# Nanobody replacements against an XRE family transcriptional regulator

The target is an XRE family transcriptional regulator from Bacillota.

Target sequence: MISYKPFQKLLIDRDIKKQELLKLTGISSATMAKLNTNEYVSLEVIDKICSVLNCQPGDLLEHIPEQNDR

Starting nanobody, numbered sequentially along the chain: QVQLVESGGGSVQAGGSLRLSCAASGSTLSKYTIGWFRQAPGKEREGVAALNLGDGSTYYANSVKGRFTVSLDNAKNTVYLQMNSLKPEDTALYYCAAASFNPRYLLKLTTSGYWGQGTQVTVSA

Here is the predicted structure of the unmutated complex.
């Protein structure tokens, strides 16, 4: 699965207000909700966030290996 | 956390020059852009110039291009705003802000980031 926990930590650590990020990136509040719940978003969304925040995709997301339940 | 301290404000005659300083302290400064903003009485705040502390990239408002230059002293983590050919309309409270935004987006900043207290610049005719 893909986790956006790095993205959430970056917003807190750098005092970035989500509403201002939405305004500057043009992404919707519905898309922000997907980032909050680790739902998949398009790479276009990631590109817009990176452009505004001057960062790389790897700063926003991480791969979490699936756990076997046996 | 980022703390910012502005200095260098004062009064000059039209055509004169001033240099403002924005001394930055805190952690992970290389991820931040420092922007200069100004607000004249009765007007909205406007972004003037910005410099990214990590890569040195800059961005300028059209109203100040060719007259103002932003630069960095890495050893002191201090961003300078060199203001030349000053006009009475440049009179304002000047202050700096730090946010983790690309310089061209920083000039549109309204709420995010860390802000200084400001330094007054007065240009008389």
């Amino acid at each position: 699965m893909i986790s956006y926990k790095p993205f959430q930590k970056l917003l807190i650590d750098r005092d970035i207000k989500k509403q201002e990020l939405l305004k500057l990136t043009g992404i919707s509040s519905a898309t922000m909700a997907k980032l909050n719940t680790n739902e998949y978003v398009s790479l276009e969304v990631i590109d817009k966030i990176c452009s505004v925040l001057n960062c790389q995709p790897g700063d926003l997301l991480e791969h979490i290996p699936e756990q076997n339940d046996r | 956390q980022v703390q910012l301290v502005e200095s260098g404000g004062g009064s000059v005659q039209a055509g004169g020059s001033l240099r403002l300083s924005c001394a930055a302290s805190g952690s992970t400064l290389s991820k931040y852009t420092i922007g200069w903003f100004r607000q004249a009485p009765g007007k909205e705040r406007e972004g003037v110039a910005a410099l990214n502390l990590g890569d040195g990239s800059t961005y300028y408002a059209n109203s100040v291009k060719g007259r103002f230059t932003v630069s960095l002293d890495n050893a002191k983590n201090t961003v300078y705003l060199q203001m030349n050919s000053l006009k009475p309309e440049d009179t304002a409270l000047y202050y700096c802000a730090a946010a983790s935004f690309n310089p061209r987006y920083l000039l549109k900043l309204t709420t995010s980031g860390y802000w200084g207290q400001g330094t007054q610049v007065t240009v008389s005719a």

All structures and changes in binding described here are predicted, not measured.

## Y32E, Y105K and T111H

In the nanobody, Y32 of CDR1 grazes target D13 and R14. In CDR3, Y105 rests on target V52, and T111 hydrogen-bonds to target E20 through backbone and side chain. The predicted verdict is a large loss, so the starting design remains the parent sequence. The candidate has no reliable pose, and no single replacement can be blamed.

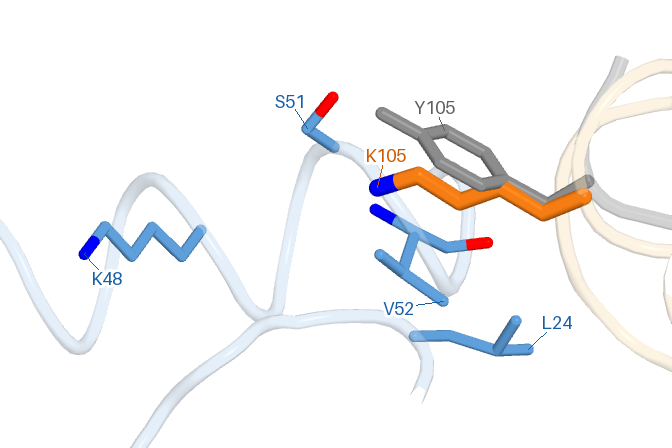
Y105K laid onto the parent's pose near target L24, K48, S51 and V52, with the old side chain gray, the new one orange and target residues blue. Only one of the repeated predictions is pictured each time, with dashes for its possible hydrogen bonds; the text follows the consensus of the predictions, so the two can differ.

## L109V and S112D

In CDR3, L109 brushes target E20, while S112 hydrogen-bonds to E20 and the target's K17 backbone. The bottom line is improved predicted binding, and both replacements carry forward. V109 packs against E20. D112 keeps the bonds involving backbone and packs on K17 and E20, but brings like charges together. Nanobody K31 and S100 gain bonds to target D13 and R14, respectively. Closer packing may outweigh the repulsion.

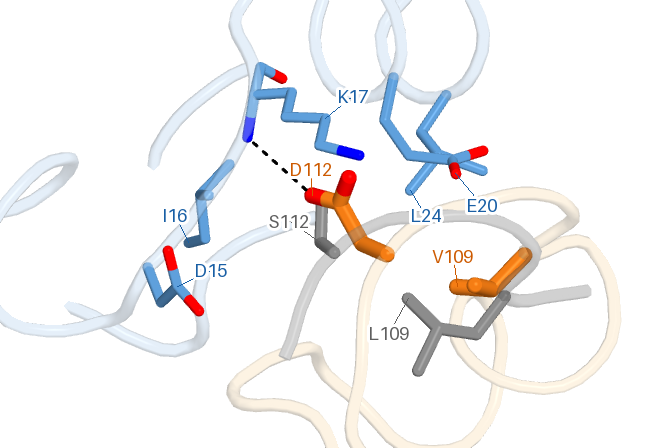
S112D and L109V with target D15, I16, K17, E20 and L24.

## K108R and T111G

CDR3's K108 lightly touches target E20 and L24, and T111 grips E20. Modelled binding is greatly diminished, and the parent sequence stands. R108 packs on L24, while G111 keeps only the backbone bond to E20. Losing a hydroxyl suited to that carboxylate is a plausible cause, though arginine may contribute.

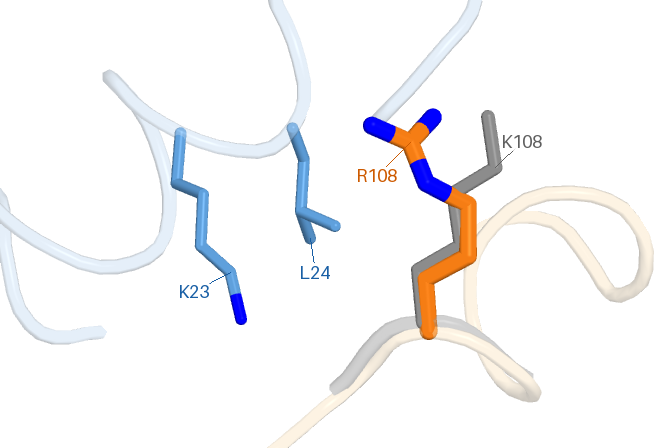
K108R with target K23 and L24.

## S100D, T110P and D112L

Within CDR3, S100 packs and bonds against target R14, T110 bonds to target E20 and K23, and D112 contacts target K17 and E20. Against the parent sequence, this candidate is predicted to be far weaker and is dropped. No dependable pose emerges. Proline lacks both an amide hydrogen and a hydroxyl to offer E20, which may be part of the cost.

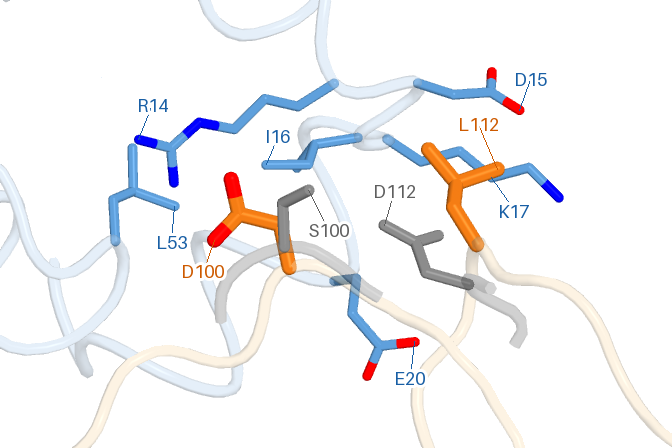
D112L and S100D laid onto the parent's pose near target R14, D15, I16, K17, E20 and L53.

## K31F, N102R and D112S

CDR1's K31 bonds to the target's D13 backbone, CDR3's N102 pairs backbone to backbone with target V52, and D112 sits beside target E20. Predicted affinity improves, making this the new parent sequence.

F31 packs on target R14, and its backbone bonds to target N54. R102 keeps the backbone pairing and packs on target V52 and L53. S112 restores the hydroxyl bond to E20. Nanobody N52 and S100 also gain bonds to N54, while T110 loses target K23. Removing like charges near R14 and E20 probably helps, but the credit cannot be divided.

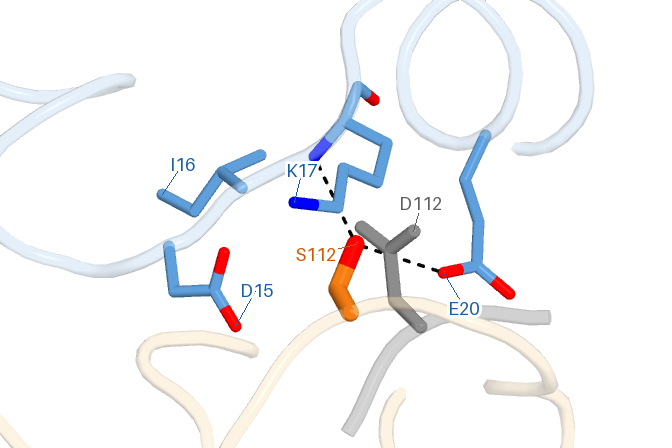
D112S with target D15, I16, K17 and E20.

## N52Q and F101G

Nanobody N52, in CDR2, bonds to target N54, and CDR3's F101 lies against target I16, L24, V52 and L53. For predicted binding, the pair is very harmful and is discarded. The candidate cannot be placed with confidence. Glycine leaves nothing to cover that hydrophobic patch, the likelier explanation, although N52Q is not tested alone.

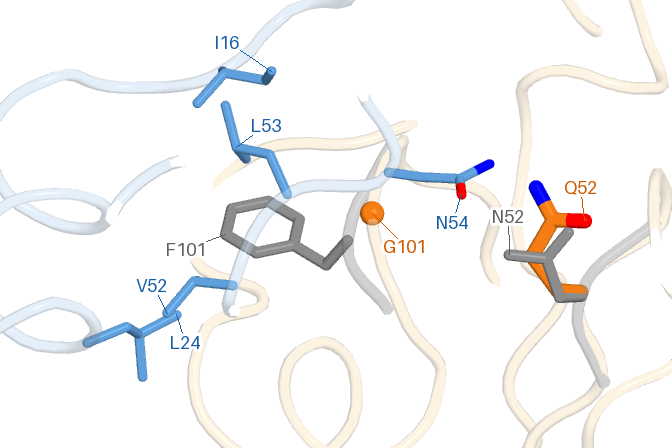
F101G and N52Q laid onto the parent's pose near target I16, L24, V52, L53 and N54.

## R102N, V109L and T111G

Nanobody R102 contacts target V52 and L53, V109 packs on target E20, and T111 bonds to it. The computed verdict is a large loss, leaving the parent sequence unchanged. N102 retains only the backbone pairing, L109 still packs on E20, and G111 hardly reaches it. Nanobody F31 and N52 lose their bonds to target N54, and S100 its bond to target R14. Weakening two anchors seems to loosen the wider interface.

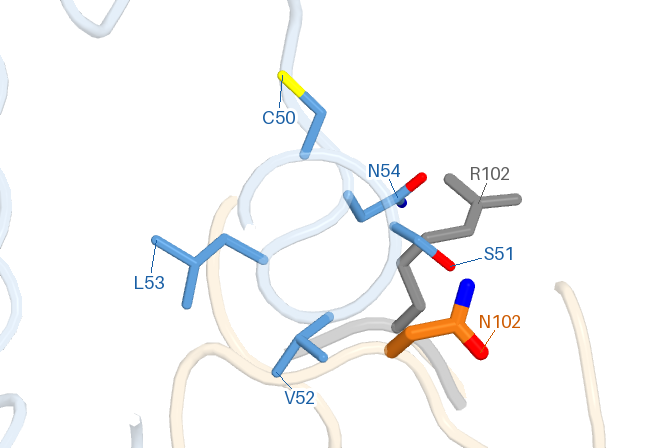
R102N with target C50, S51, V52, L53 and N54.

## F31L, Y105L and V109I

Nanobody F31 contacts target R14 and N54, Y105 covers target S51 and V52, and V109 meets target E20. The upshot is much poorer predicted binding, and none is kept. There is no trustworthy pose to inspect. Leucines may be poor substitutes for the broad aromatic faces, but that is conjecture.

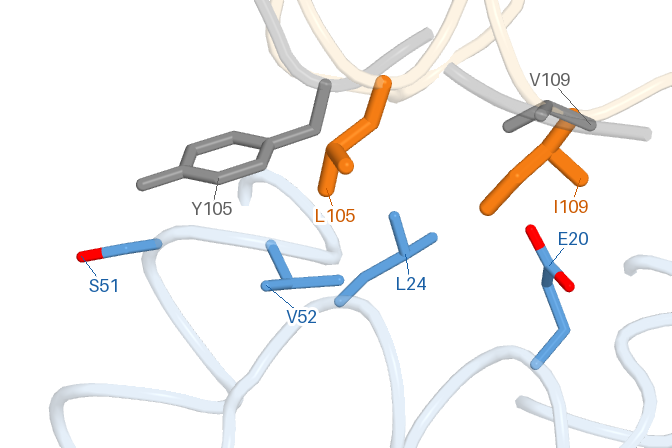
Y105L and V109I with target E20, L24, S51 and V52.

## P103V and K108Q

In CDR3, P103 makes no lasting target contact, and K108 packs on target L24. Modelled binding is enhanced, and both replacements join the parent sequence. V103 likewise makes no lasting contact, and Q108 still packs on L24, so their own contacts do not explain the gain. Nanobody R102, however, acquires a bond to the target's C55 backbone. Removing the neighbouring proline may let it settle better.

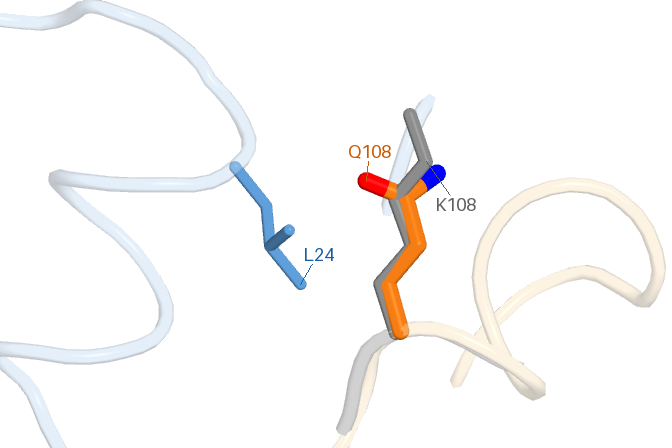
K108Q with target L24.

## R102N and V109L

Nanobody R102 now bonds to the backbone of target C50, L53 and C55, packs on S51 and pairs with V52, while nanobody V109 rests on target E20. Relative to the parent sequence, predicted binding is far weaker, and the candidate is set aside.

L109 still packs on E20, but N102 keeps only the V52 pairing. Nanobody F31 and S100 lose their bonds to target N54, and Y32 leaves target R14. Asparagine is probably too short to reach the carbonyls at this helix end, which suit a positively charged donor.

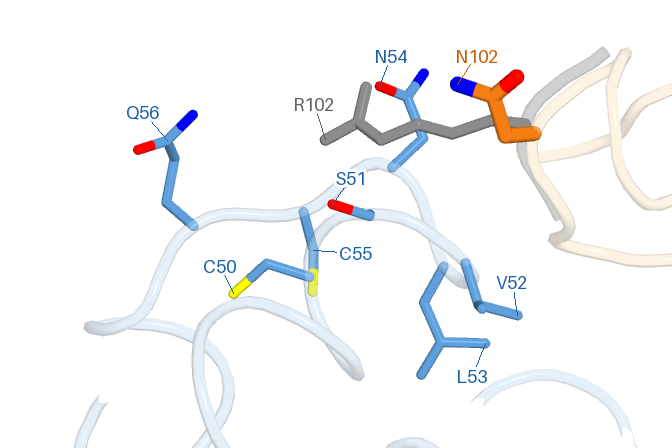
R102N with target C50 through Q56.

## F101L and R102K

Nanobody F101 covers the target's hydrophobic patch, and R102 engages the neighbouring target backbone. Predicted affinity falls, though less steeply than in the other losses, and the parent sequence is retained. L101 touches the same residues as phenylalanine. K102 keeps the bonds to target C50, V52 and L53 but loses C55 and the S51 packing. Lysine seems a partial substitute for arginine's broader head, and the smaller leucine may also cost something.

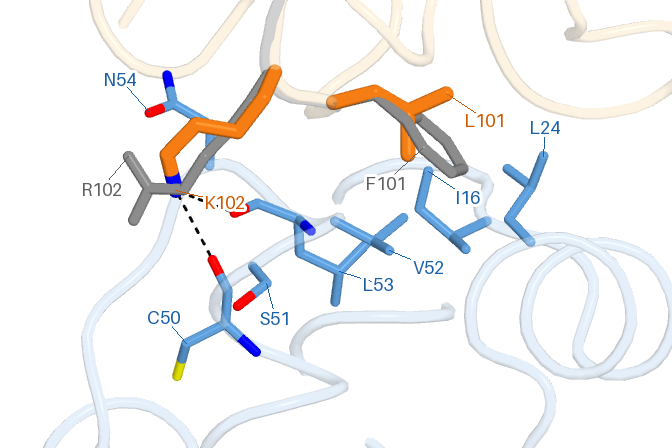
R102K and F101L with target I16, L24 and C50 through N54.

## T111Y and G113D

Nanobody T111 bonds to target E20, and the backbone of CDR3's G113 bonds to target D15. For binding, the pair is predicted to be very damaging and is not adopted. No convincing pose is found. Tyrosine may be too long to reproduce threonine's bond, and aspartate would add negative charge beside D15.

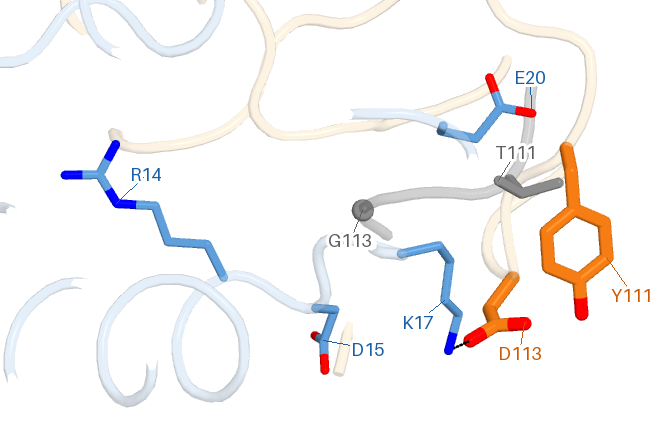
T111Y and G113D with target R14, D15, K17 and E20.

## S100E and T110Y

Nanobody S100 bonds to target R14 and N54, and T110 to target E20. The predicted verdict is a heavy loss, so the parent sequence stays. The pose is uncertain. Glutamate might seem a natural partner for R14, but both replacements enlarge small hydroxyl residues, and either could crowd the interface.

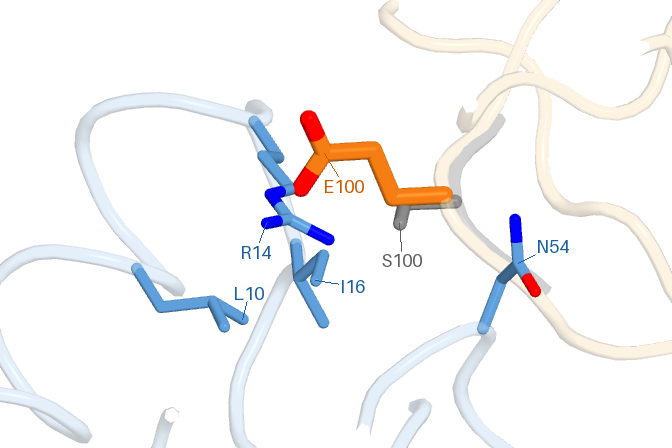
S100E laid onto the parent's pose near target L10, R14, I16 and N54.

## F31Y and S100F

Nanobody F31 and S100 both pack on target R14 and bond through their backbones to target N54. The net result is much poorer predicted binding, and neither is kept. Without a reliable pose the cause is unclear, though a ring replacing serine seems more disruptive than a hydroxyl added to phenylalanine.

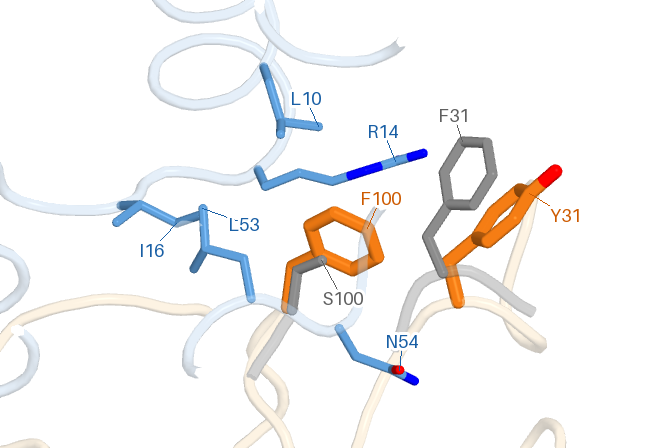
S100F and F31Y with target L10, R14, I16, L53 and N54.

## S100K and Y114R

Nanobody S100 sits against target R14, and Y114, at the end of CDR3, packs on target D15. Computed binding is sharply diminished, and the parent sequence holds. No credible pose results. Acidic, aromatic and basic residues at 100 all appear in losing candidates, suggesting limited room, although each comes with other replacements.

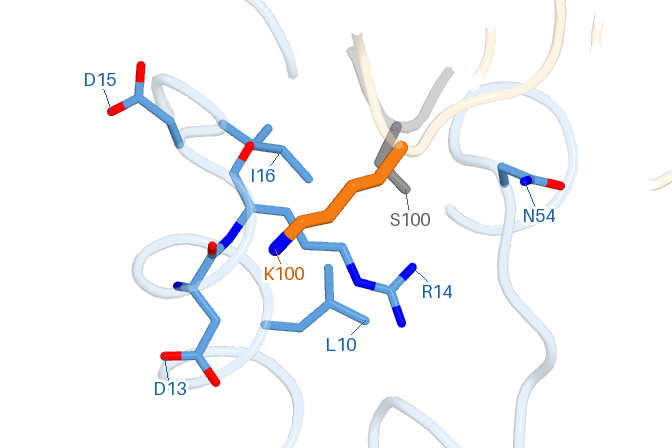
S100K laid onto the parent's pose near target L10, D13, R14, D15, I16 and N54.

## F31R and R102N

Nanobody F31 lies on target R14, and R102 bonds along the target backbone around C50 to C55. Compared with the parent sequence, this candidate is predicted to be far weaker and is not carried forward. R31 still packs on R14, but like charges now meet. N102 contacts only target V52, and nanobody S100 loses its pairing with target N54. Repulsion and lost bonds probably both contribute.

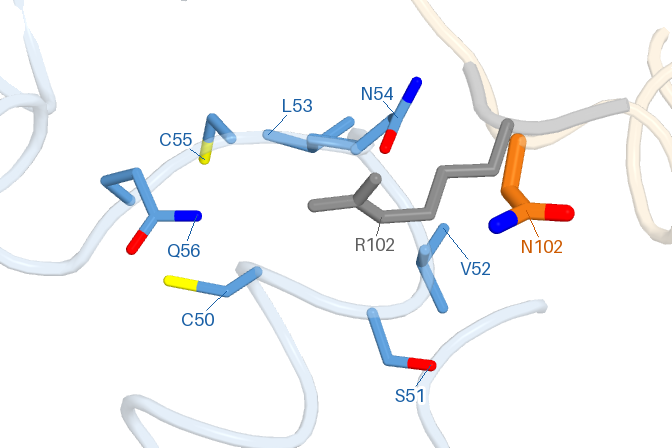
R102N with target C50 through Q56.

## What the target wants from a binder

The best design carries K31F, N102R, P103V, K108Q and L109V. It has a confidently modelled interface and is predicted to bind far better than the start.

Final sequence: QVQLVESGGGSVQAGGSLRLSCAASGSTLSFYTIGWFRQAPGKEREGVAALNLGDGSTYYANSVKGRFTVSLDNAKNTVYLQMNSLKPEDTALYYCAAASFRVRYLLQVTTSGYWGQGTQVTVSA

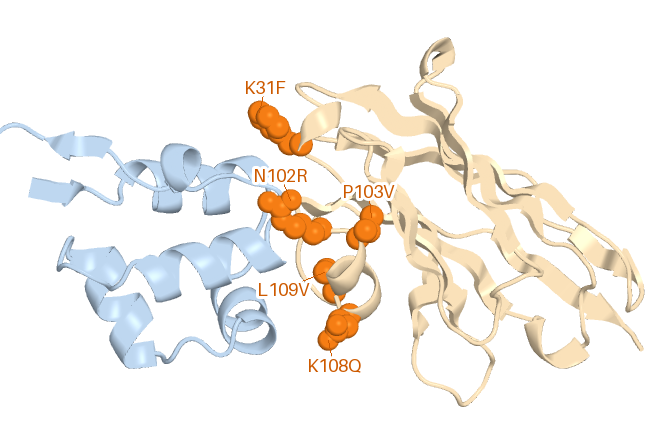
The final complex, with the target pale blue, the nanobody pale orange and side chains differing from the start as orange spheres.

The predictions favor an interface carried mainly by CDR3. Nanobody F101 supplies a large hydrophobic side chain for target I16, L24, V52 and L53. Beside it, R102 supplies a long, branched donor for the target's C50, L53 and C55 backbone, and Y105 covers target S51 and V52. Nanobody T110, T111 and S112 surround target E20 with hydroxyls and backbone amides, although aspartate is tolerated at 112. G113 pairs with target D15.

Near target R14, the favored nanobody residues are phenylalanine at 31, tyrosine at 32 and a small serine at 100. V103, Q108 and V109 accompany predicted gains, but their separate roles are unresolved.

The predictions argue against shortening R102, stripping the side chain from F101 or T111, enlarging positions 100, 110, 111 or 113, and placing positive charge beside target R14. Because every candidate combines replacements, these preferences remain inferences.